Scientist: The target is an HTH iclR-type domain-containing protein, or possibly one domain of it.

Target sequence: MQKRIKIKLLRIFDILKSNGPMHVRGIARFTSIHPATVSSIVSRLGHFFETENVELMPEIKVKVIRLKDPNVNIEDVERYIEVKKQIRNV

Starting binder: NDNEGKTPAEVERDAKEFLRVLKKLVPVLRRKVEELRDDPDEARRTRVKLMLGYAEDEQEDAERSIRTGKFDKASNELRRLVRSVRQLLRELEQ

Here is the predicted structure of the unmutated complex.
């Protein structure tokens, strides 16, 4: 995994661990990562994230992102990528 | 619909007034987030944190809309948000 992507992923993990569920704009604000990049990472690494629609008030609904495992680390992601790479070689 | 029958000047005035009100409510909401930091009800803490983040983002969007003359958009979005933040704060005071 590229160093730049690893750093961004660490920041996303850190804010979701400390703050709990967040919408994409909130994650982007706290991590200083462009919202499109946050969305891309969450989508490509969807195995580690859960999304849900939350009704904050009757007139306010937001899509939020949370970690499936609050203890996830970068090593888990690198192991996941390696396993997928081995399956693809079959 | 919410701006039906209003002149453009009235819509502009409403948008600016709602923004002023929201700017007073966001600090109150932020303080409530801090007060609930150790509250055992995770769902309540999460809901209030999400509302604060949403309100801060919408305030920024509304400021941009007002600067660029999009008063109908700002007025409609801010009215809805101010109503919702007030209601949430009332529920939290119970």
């Amino acid at each position: 995994m590229q160093k730049r992507i690893k750093i961004k992923l660490l920041r996303i993990f850190d804010i979701l661990k400390s703050n709990g569920p967040m919408h994409v704009r909130g994650i982007a604000r706290f991590t200083s990562i462009h919202p499109a990049t946050v969305s891309s990472i969450v989508s490509r690494l969807g195995h580690f994230f859960e999304t849900e629609n939350v009704e904050l008030m009757p007139e306010i609904k937001v899509k939020v992102i949370r970690l499936k495992d609050p203890n996830v680390n970068i090593e888990d992601v690198e192991r996941y990528i390696e396993v997928k790479k081995q399956i693809r070689n079959v | 619909n919410d701006n039906e029958g209003k002149t453009p000047a009235e819509v502009e005035r409403d948008a600016k007034e709602f923004l002023r009100v929201l700017k007073k409510l966001v600090p109150v909401l932020r303080r409530k987030v801090e007060e609930l930091r150790d509250d055992p009800d995770e769902a309540r803490r999460t809901r209030v944190k999400l509302m604060l983040g949403y309100a801060e983002d919408e305030q920024e969007d509304a400021e941009r809309s007002i600067r660029t003359g999009k008063f109908d958009k700002a007025s409609n979005e801010l009215r809805r948000l101010v109503r919702s933040v007030r209601q949430l704060l009332r529920e939290l005071e119970q």

All structures and binding effects here are predicted by computation rather than measured.

For the first trial, does p.Arg47Phe/p.Arg80Met/p.Glu91Asp hurt the binder's binding?

Colleague: Yes, it is predicted to. In binder helix 2, Arg47 hydrogen-bonds to the backbone of target Leu56, whereas phenylalanine can only lean against that residue. In helix 3, Met80 gives up contact with target Glu59, Asp91 falls short of target Met57, and binder Arg83 loses its salt bridge to Glu59. The polar losses may matter, but no single change can be blamed.

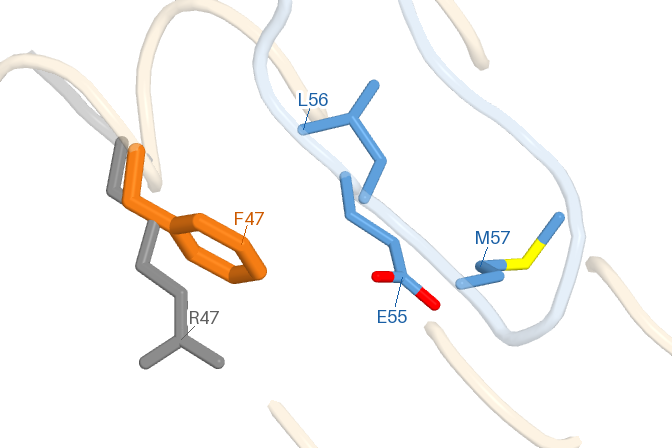
Position 47 in p.Arg47Phe near target Glu55, Leu56 and Met57, with the old side chain gray, the new one orange and target residues blue. Each close-up shows one of several predicted models, with close polar atoms joined by dashes; the text counts only contacts that most of the models share.

Scientist: If you tried p.Arg20Lys, what would you anticipate?

Colleague: Essentially no change in predicted binding. This helix 1 position keeps its positive charge, and neither side chain holds a contact with the target.

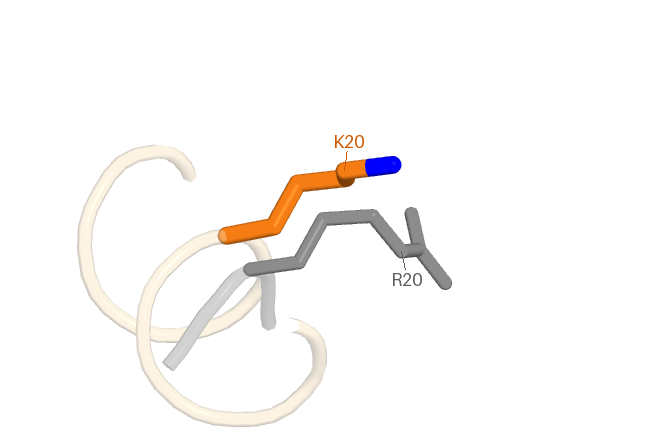
The p.Arg20Lys change, with no target residue close enough to draw.

Scientist: How does p.Glu60Asp compare with the parent sequence?

Colleague: It probably matches it. Binder Glu60, in helix 2, only grazes target Arg25 and Arg29, while aspartate forms a salt bridge with Arg29. Binder Leu50 and Met51 lose some hydrophobic contacts as Tyr54 gains others, with no net benefit. The starting sequence stays.

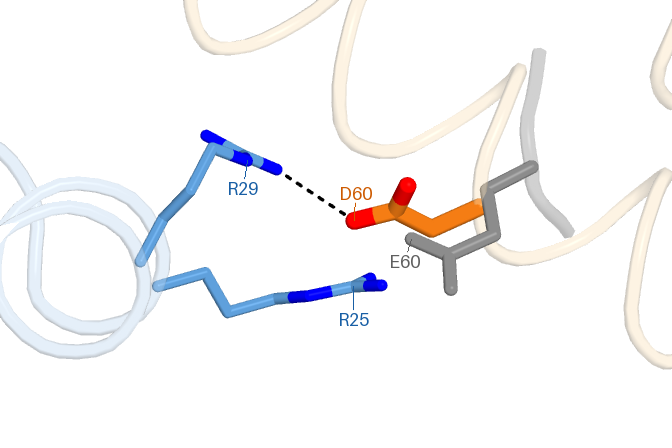
The p.Glu60Asp change beside target Arg25 and Arg29.

Scientist: Does p.Arg80Lys sacrifice binding strength?

Colleague: No, predicted strength improves. Binder Arg80 rests against target Glu59, but lysine has no steady partner. Binder Arg47 gains a hydrogen bond to the target's Glu55 backbone, and Tyr54 meets target Leu56 and Met57, while the Arg83 salt bridge disappears. The same gains accompany p.Glu60Asp without helping, so the contacts don't really explain this result. Lys80 enters the parent sequence.

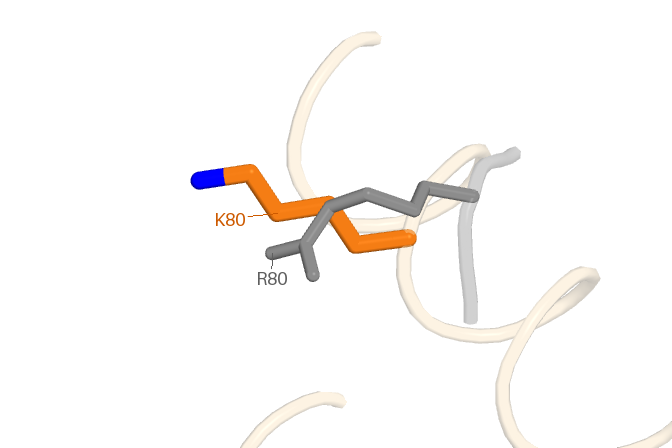
The p.Arg80Lys change, with the old binder laid onto the new pose and no target residue near enough to draw.

Scientist: What happens to binding with p.Arg47Ile/p.Glu60Gln/p.Gln87Val?

Colleague: It likely falls sharply. Isoleucine cannot make binder Arg47's hydrogen bonds to the target backbone at Glu55 and Leu56. Neutral Gln60 drops the salt bridges that Glu60 makes with target Arg25 and Arg29 in this parent. In helix 3, Val87 keeps the contact with target Met57. Again, losing Arg47 accompanies a decline, though it isn't tested alone.

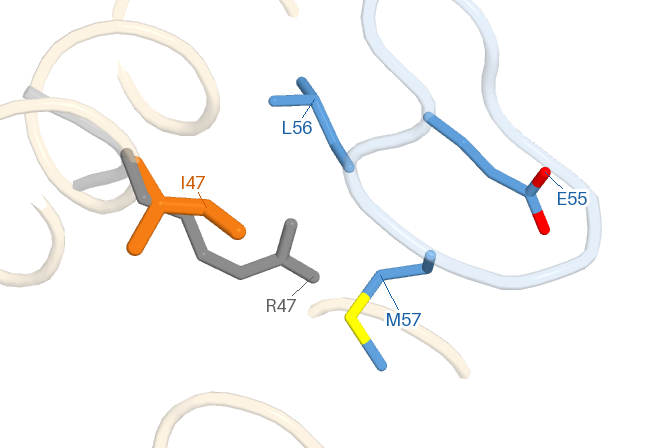
The p.Arg47Ile change near target Glu55, Leu56 and Met57.

Scientist: Following p.Gly53His, how does the binder compare with the parent sequence?

Colleague: It is predicted to bind worse. Binder Gly53, in helix 2, has no side chain and just skims target His23 and Arg29. Histidine reaches target Phe30 and adds a hydrogen bond with Arg29 involving the backbone. Those additions don't account for a decline, and glycine stays for now.

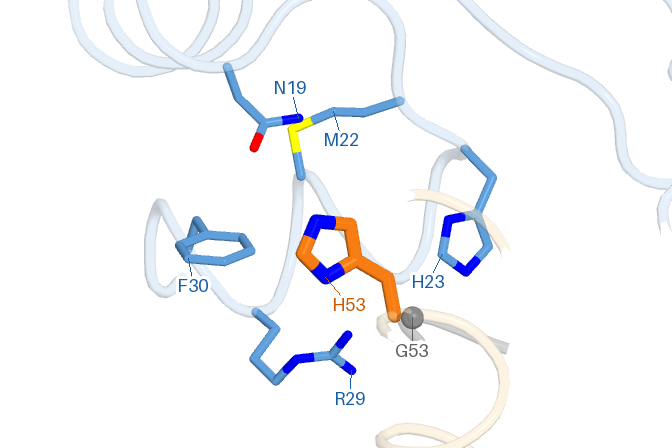
The p.Gly53His change among target Asn19, Met22, His23, Arg29 and Phe30.

Scientist: Does p.Asp57Ser hurt binding?

Colleague: No, it is predicted to help. Binder Asp57, in helix 2, hydrogen-bonds to target His23 and forms salt bridges with Arg25 and Arg29. Serine merely nestles against Arg25, but binder Glu58 now pairs with that arginine, and Met51 gains contact with target Met57 and Ile60. Perhaps a small, neutral residue fits more easily while a neighbor supplies the charge. Ser57 is carried forward.

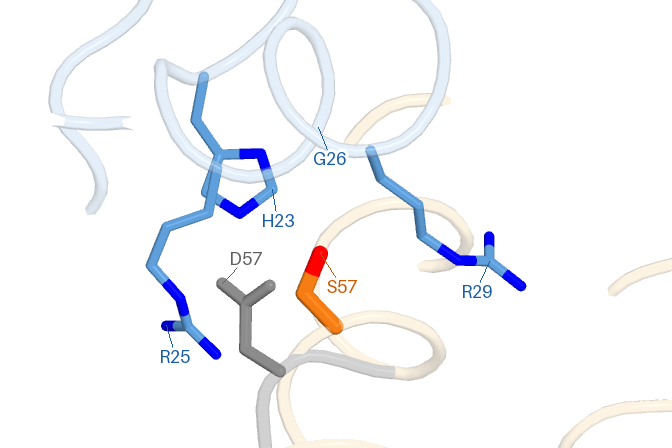
The p.Asp57Ser change beside target His23, Arg25, Gly26 and Arg29.

Scientist: What would you anticipate from p.Leu50Met?

Colleague: A decline in predicted binding. From helix 2, binder Leu50 fits against target Met22, Leu56 and Val64. Methionine keeps Leu56 and Val64 but trades Met22 for Pro21. This hydrophobic patch may prefer a compact, branched side chain to a long, flexible one.

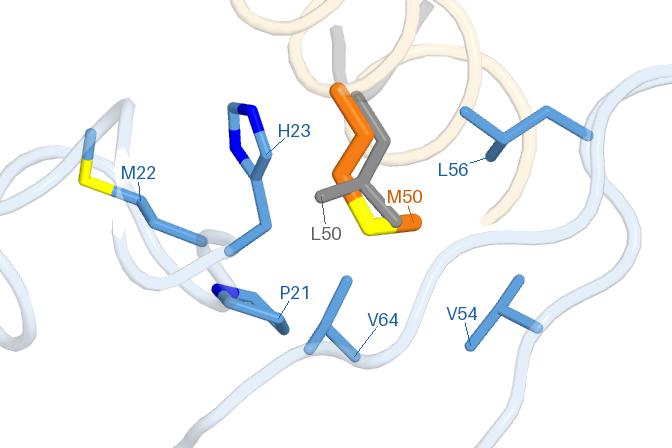
The p.Leu50Met change among target Pro21, Met22, Leu56 and Val64.

Scientist: How would you evaluate p.Met51Arg against the parent sequence?

Colleague: It probably underperforms by a wide margin. Binder Met51, also in helix 2, covers target Leu56, Met57 and Ile60. Arginine loses Ile60 and takes over the hydrogen bond to the Leu56 backbone from binder Arg47, while binder Arg83 loses its salt bridge. A charge on this greasy strand surface, close to another arginine, is plausibly costly.

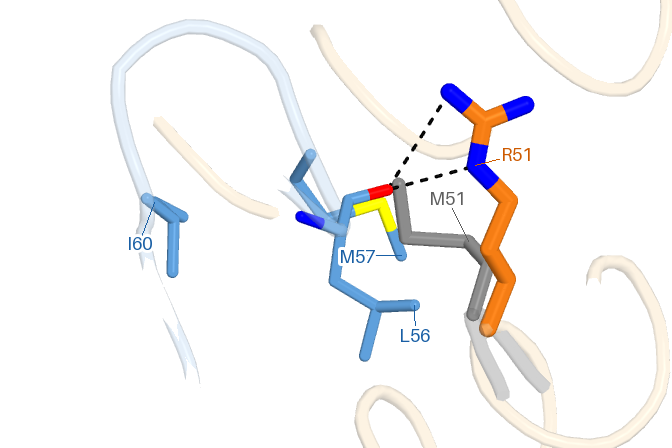
The p.Met51Arg change against target Leu56, Met57 and Ile60.

Scientist: Does p.Leu50Ile/p.Gly53His/p.Ala55Ser sacrifice strength?

Colleague: No, modelled strength improves. Binder Ile50 keeps target Leu56 and Val64 but releases Met22. His53 now lies against Met22 and Phe30 and hydrogen-bonds to target Asn19, while binder Ser57 gains a hydrogen bond to target His23. Position 55, also in helix 2, has no lasting contact as alanine or serine.

Histidine alone fared worse in an earlier parent, so its value seems to depend on its neighbors. Isoleucine may make room for it, but Ser55 and Ser57 also differ from that trial. All three changes join the parent sequence.

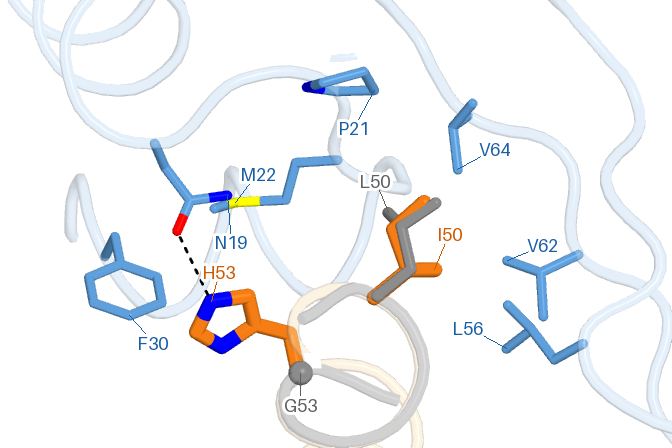
The p.Leu50Ile/p.Gly53His changes near target Asn19, Met22, Phe30, Leu56 and Val64.

Scientist: What happens to binding with p.Lys80Val?

Colleague: It likely stays put. Binder Lys80 only brushes target Glu59 and Ile60, and valine settles against Glu59. Binder Lys49 and His53 lose their hydrogen bonds to target Asn19, though Lys49 still touches it. A positive charge at 80 appears dispensable, but lysine is kept.

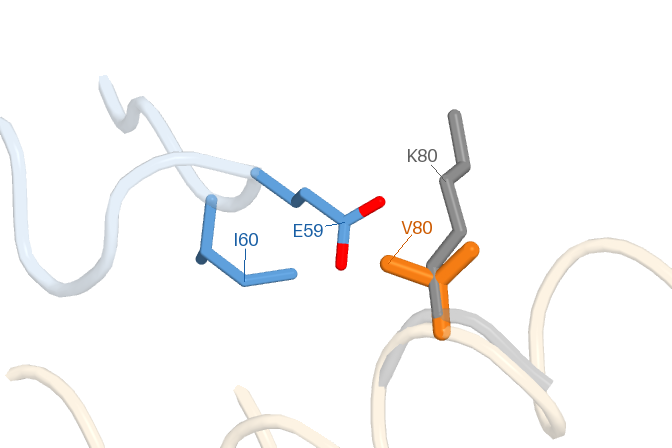
The p.Lys80Val change near target Glu59 and Ile60.

Scientist: Following p.Glu60Tyr/p.Lys80Phe/p.Arg83His, how does the binder compare?

Colleague: It is expected to bind far worse. Binder Tyr60 abandons the salt bridge with target Arg29, His83 abandons the one with target Glu59, and Phe80 hardly reaches Glu59. Losing charge pairs on both helices while adding rings with little to touch could explain it, though their shares can't be separated.

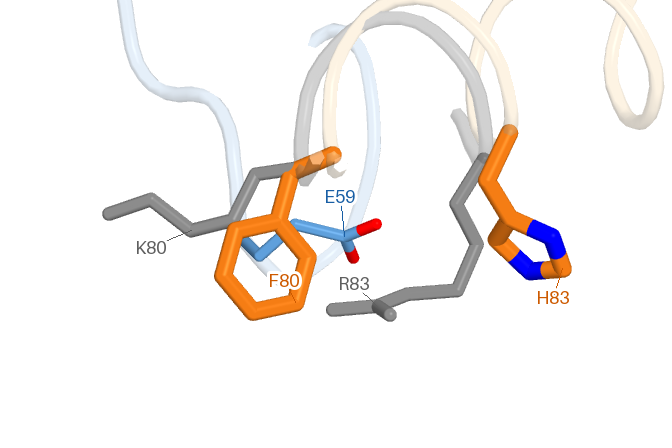
The p.Lys80Phe/p.Arg83His changes near target Glu59.

Scientist: Does p.Arg47Leu/p.His53Asn/p.Lys80His hurt binding?

Colleague: Yes, badly, according to the prediction. Binder Leu47 still touches target Leu56 but cannot hydrogen-bond to its backbone. Asn53 makes only glancing contacts where histidine bonds to target Asn19 and lies against Met22 and Phe30. His80 is as peripheral as lysine, so I suspect the other changes, without being able to choose between them.

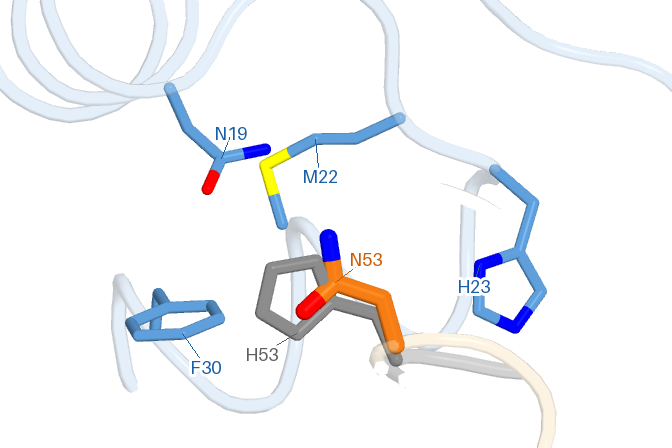
The p.His53Asn change near target Asn19, Met22, His23 and Phe30.

Scientist: If you tried p.Tyr54Met, what would you anticipate?

Colleague: A steep decline in modelled binding. Binder Tyr54, in the middle of helix 2, spans target His23, Ile60 and Val62, and methionine retains only Ile60. Binder His53 also loses target Met22, and Ser57 loses its hydrogen bond to His23. The broad ring seems both to fill this site and to support its neighbors' contacts.

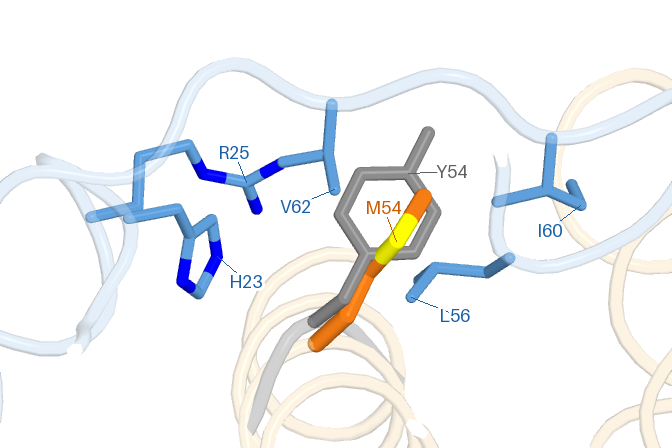
The p.Tyr54Met change among target His23, Arg25, Leu56, Ile60 and Val62.

Scientist: How does p.Lys49Met/p.Arg83Lys/p.Glu91Met measure up to the parent sequence?

Colleague: It probably matches it. In helix 2, Met49 gives up lysine's hydrogen bond to the target's Asn19 backbone. In helix 3, Lys83 fails to hold the salt bridge with target Glu59, while Met91 makes fuller contact with target Met57 than glutamate does. Either the lost bonds matter little or the hydrophobic gain offsets them. The parent sequence stays.

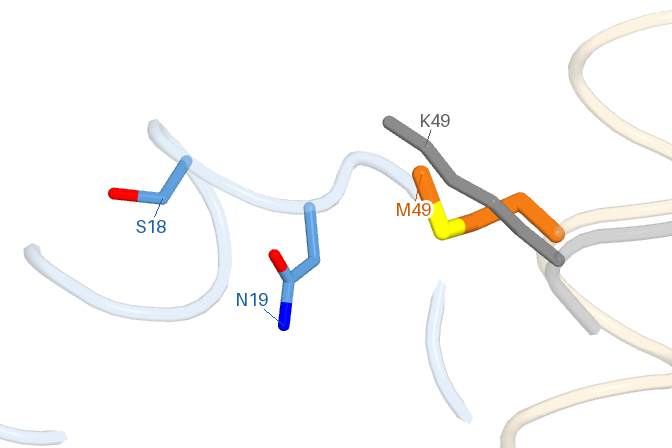
The p.Lys49Met change near target Ser18 and Asn19.

Scientist: Does p.Met51Tyr/p.Tyr54Val/p.Leu81Lys sacrifice strength?

Colleague: Yes, a great deal of predicted strength. Binder Tyr51 keeps methionine's contacts with target Leu56 and Met57, but the smaller Val54 trades target Ile60 for Leu56. In helix 3, Lys81 loses leucine's faint touch on Ile60. The salt bridges from binder Glu58 and Arg83 vanish, and binder Arg64 comes near the like-charged target Arg25. This fits a need for Tyr54, although the other changes may contribute.

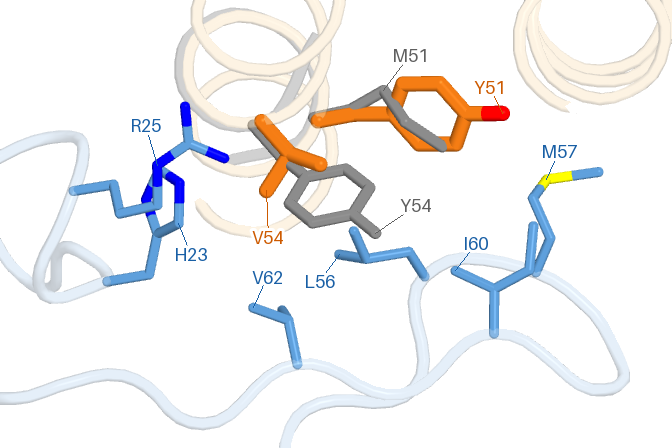
The p.Met51Tyr/p.Tyr54Val changes near target His23, Leu56, Met57, Ile60 and Val62.

Scientist: What happens to binding with p.His53Thr/p.Ser57Tyr/p.Ser84Tyr?

Colleague: It likely drops a long way. Binder Thr53 only skims the target's Asn19, Met22 and Phe30, which histidine engages, and Tyr57 loses serine's hydrogen bond to target His23. In helix 3, Tyr84 keeps target Met57 but swaps Ile60 for Pro58. Binder Asp61 also loses target Arg25, and Leu88 loses Met57. Large rings replacing serines may crowd the interface, but the loss of histidine could matter too.

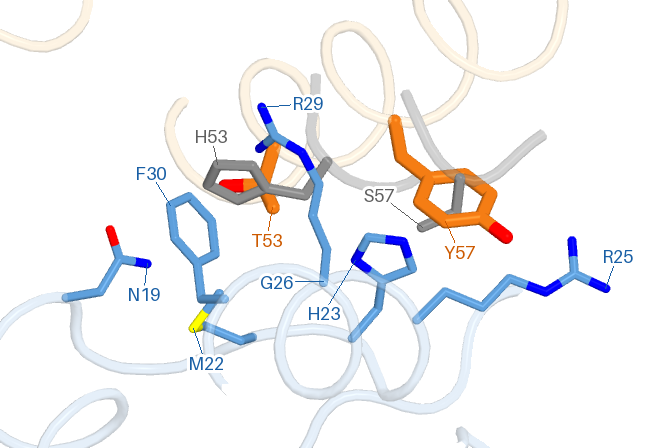
The p.His53Thr/p.Ser57Tyr changes near target Asn19, Met22, His23, Arg25, Arg29 and Phe30.

Scientist: Following p.Glu60Ala, how does the binder compare with the parent sequence?

Colleague: It is predicted to bind comparably. Alanine removes the salt bridge with target Arg29, and binder Lys49 and His53 go from hydrogen-bonding to simply touching target Asn19. The bridge seems expendable, perhaps because binder Glu56 also pairs with Arg29 in the parent. So charge loss at 60 alone is unlikely to explain the earlier large declines. Glu60 stays.

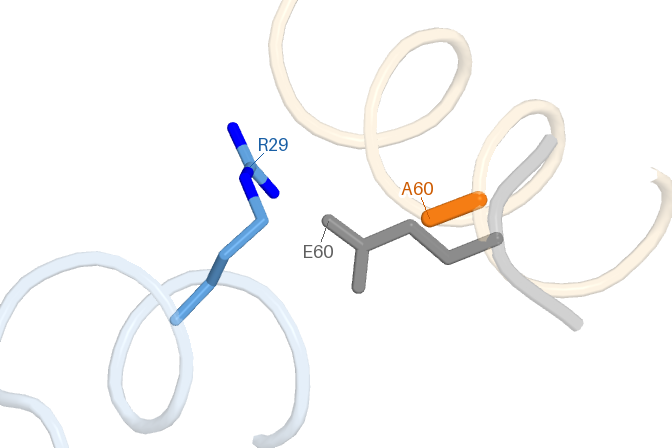
The p.Glu60Ala change near target Arg29.

Scientist: Which design is best overall?

Colleague: The one carrying p.Leu50Ile/p.Gly53His/p.Ala55Ser/p.Asp57Ser/p.Arg80Lys. It is predicted to bind far better than the starting binder, with a confidently modelled interface.

Final sequence: NDNEGKTPAEVERDAKEFLRVLKKLVPVLRRKVEELRDDPDEARRTRVKIMLHYSESEQEDAERSIRTGKFDKASNELRKLVRSVRQLLRELEQ

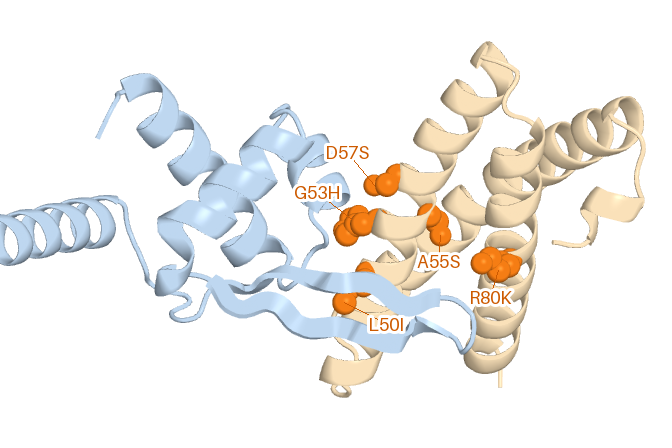
The final complex, with the target pale blue, the binder pale orange and side chains that differ from the start as orange spheres.

Scientist: What does this target want from a binder?

Colleague: The predictions favor a hydrophobic core on binder helix 2: branched Ile50 against target Leu56 and Val64, uncharged Met51 against Leu56 and Met57, and aromatic Tyr54 across His23, Ile60 and Val62. They favor a small serine at binder position 57 and, alongside Ile50, Ser55 and Ser57, a histidine at 53 reaching target Asn19, Met22 and Phe30. Binder Arg47, bonded to the target's Leu56 backbone, looks worth keeping, though it is only ever replaced in combinations.

Around that core, binder Glu56, Glu58, Glu60 and Asp61 complement target Arg25 and Arg29. From helix 3, Ser84, Gln87 and Leu88 cover target Met57, and Arg83 pairs with target Glu59. Binder positions 20 and 60 tolerate the single changes tried, and 80 does better with lysine than arginine, with valine an equal alternative to lysine.

The predictions argue against methionine at 50, arginine at 51 and losing the ring at 54. Less certainly, they disfavor hydrophobic replacements at 47, asparagine or threonine in place of His53, and bulky rings at 57 and 84.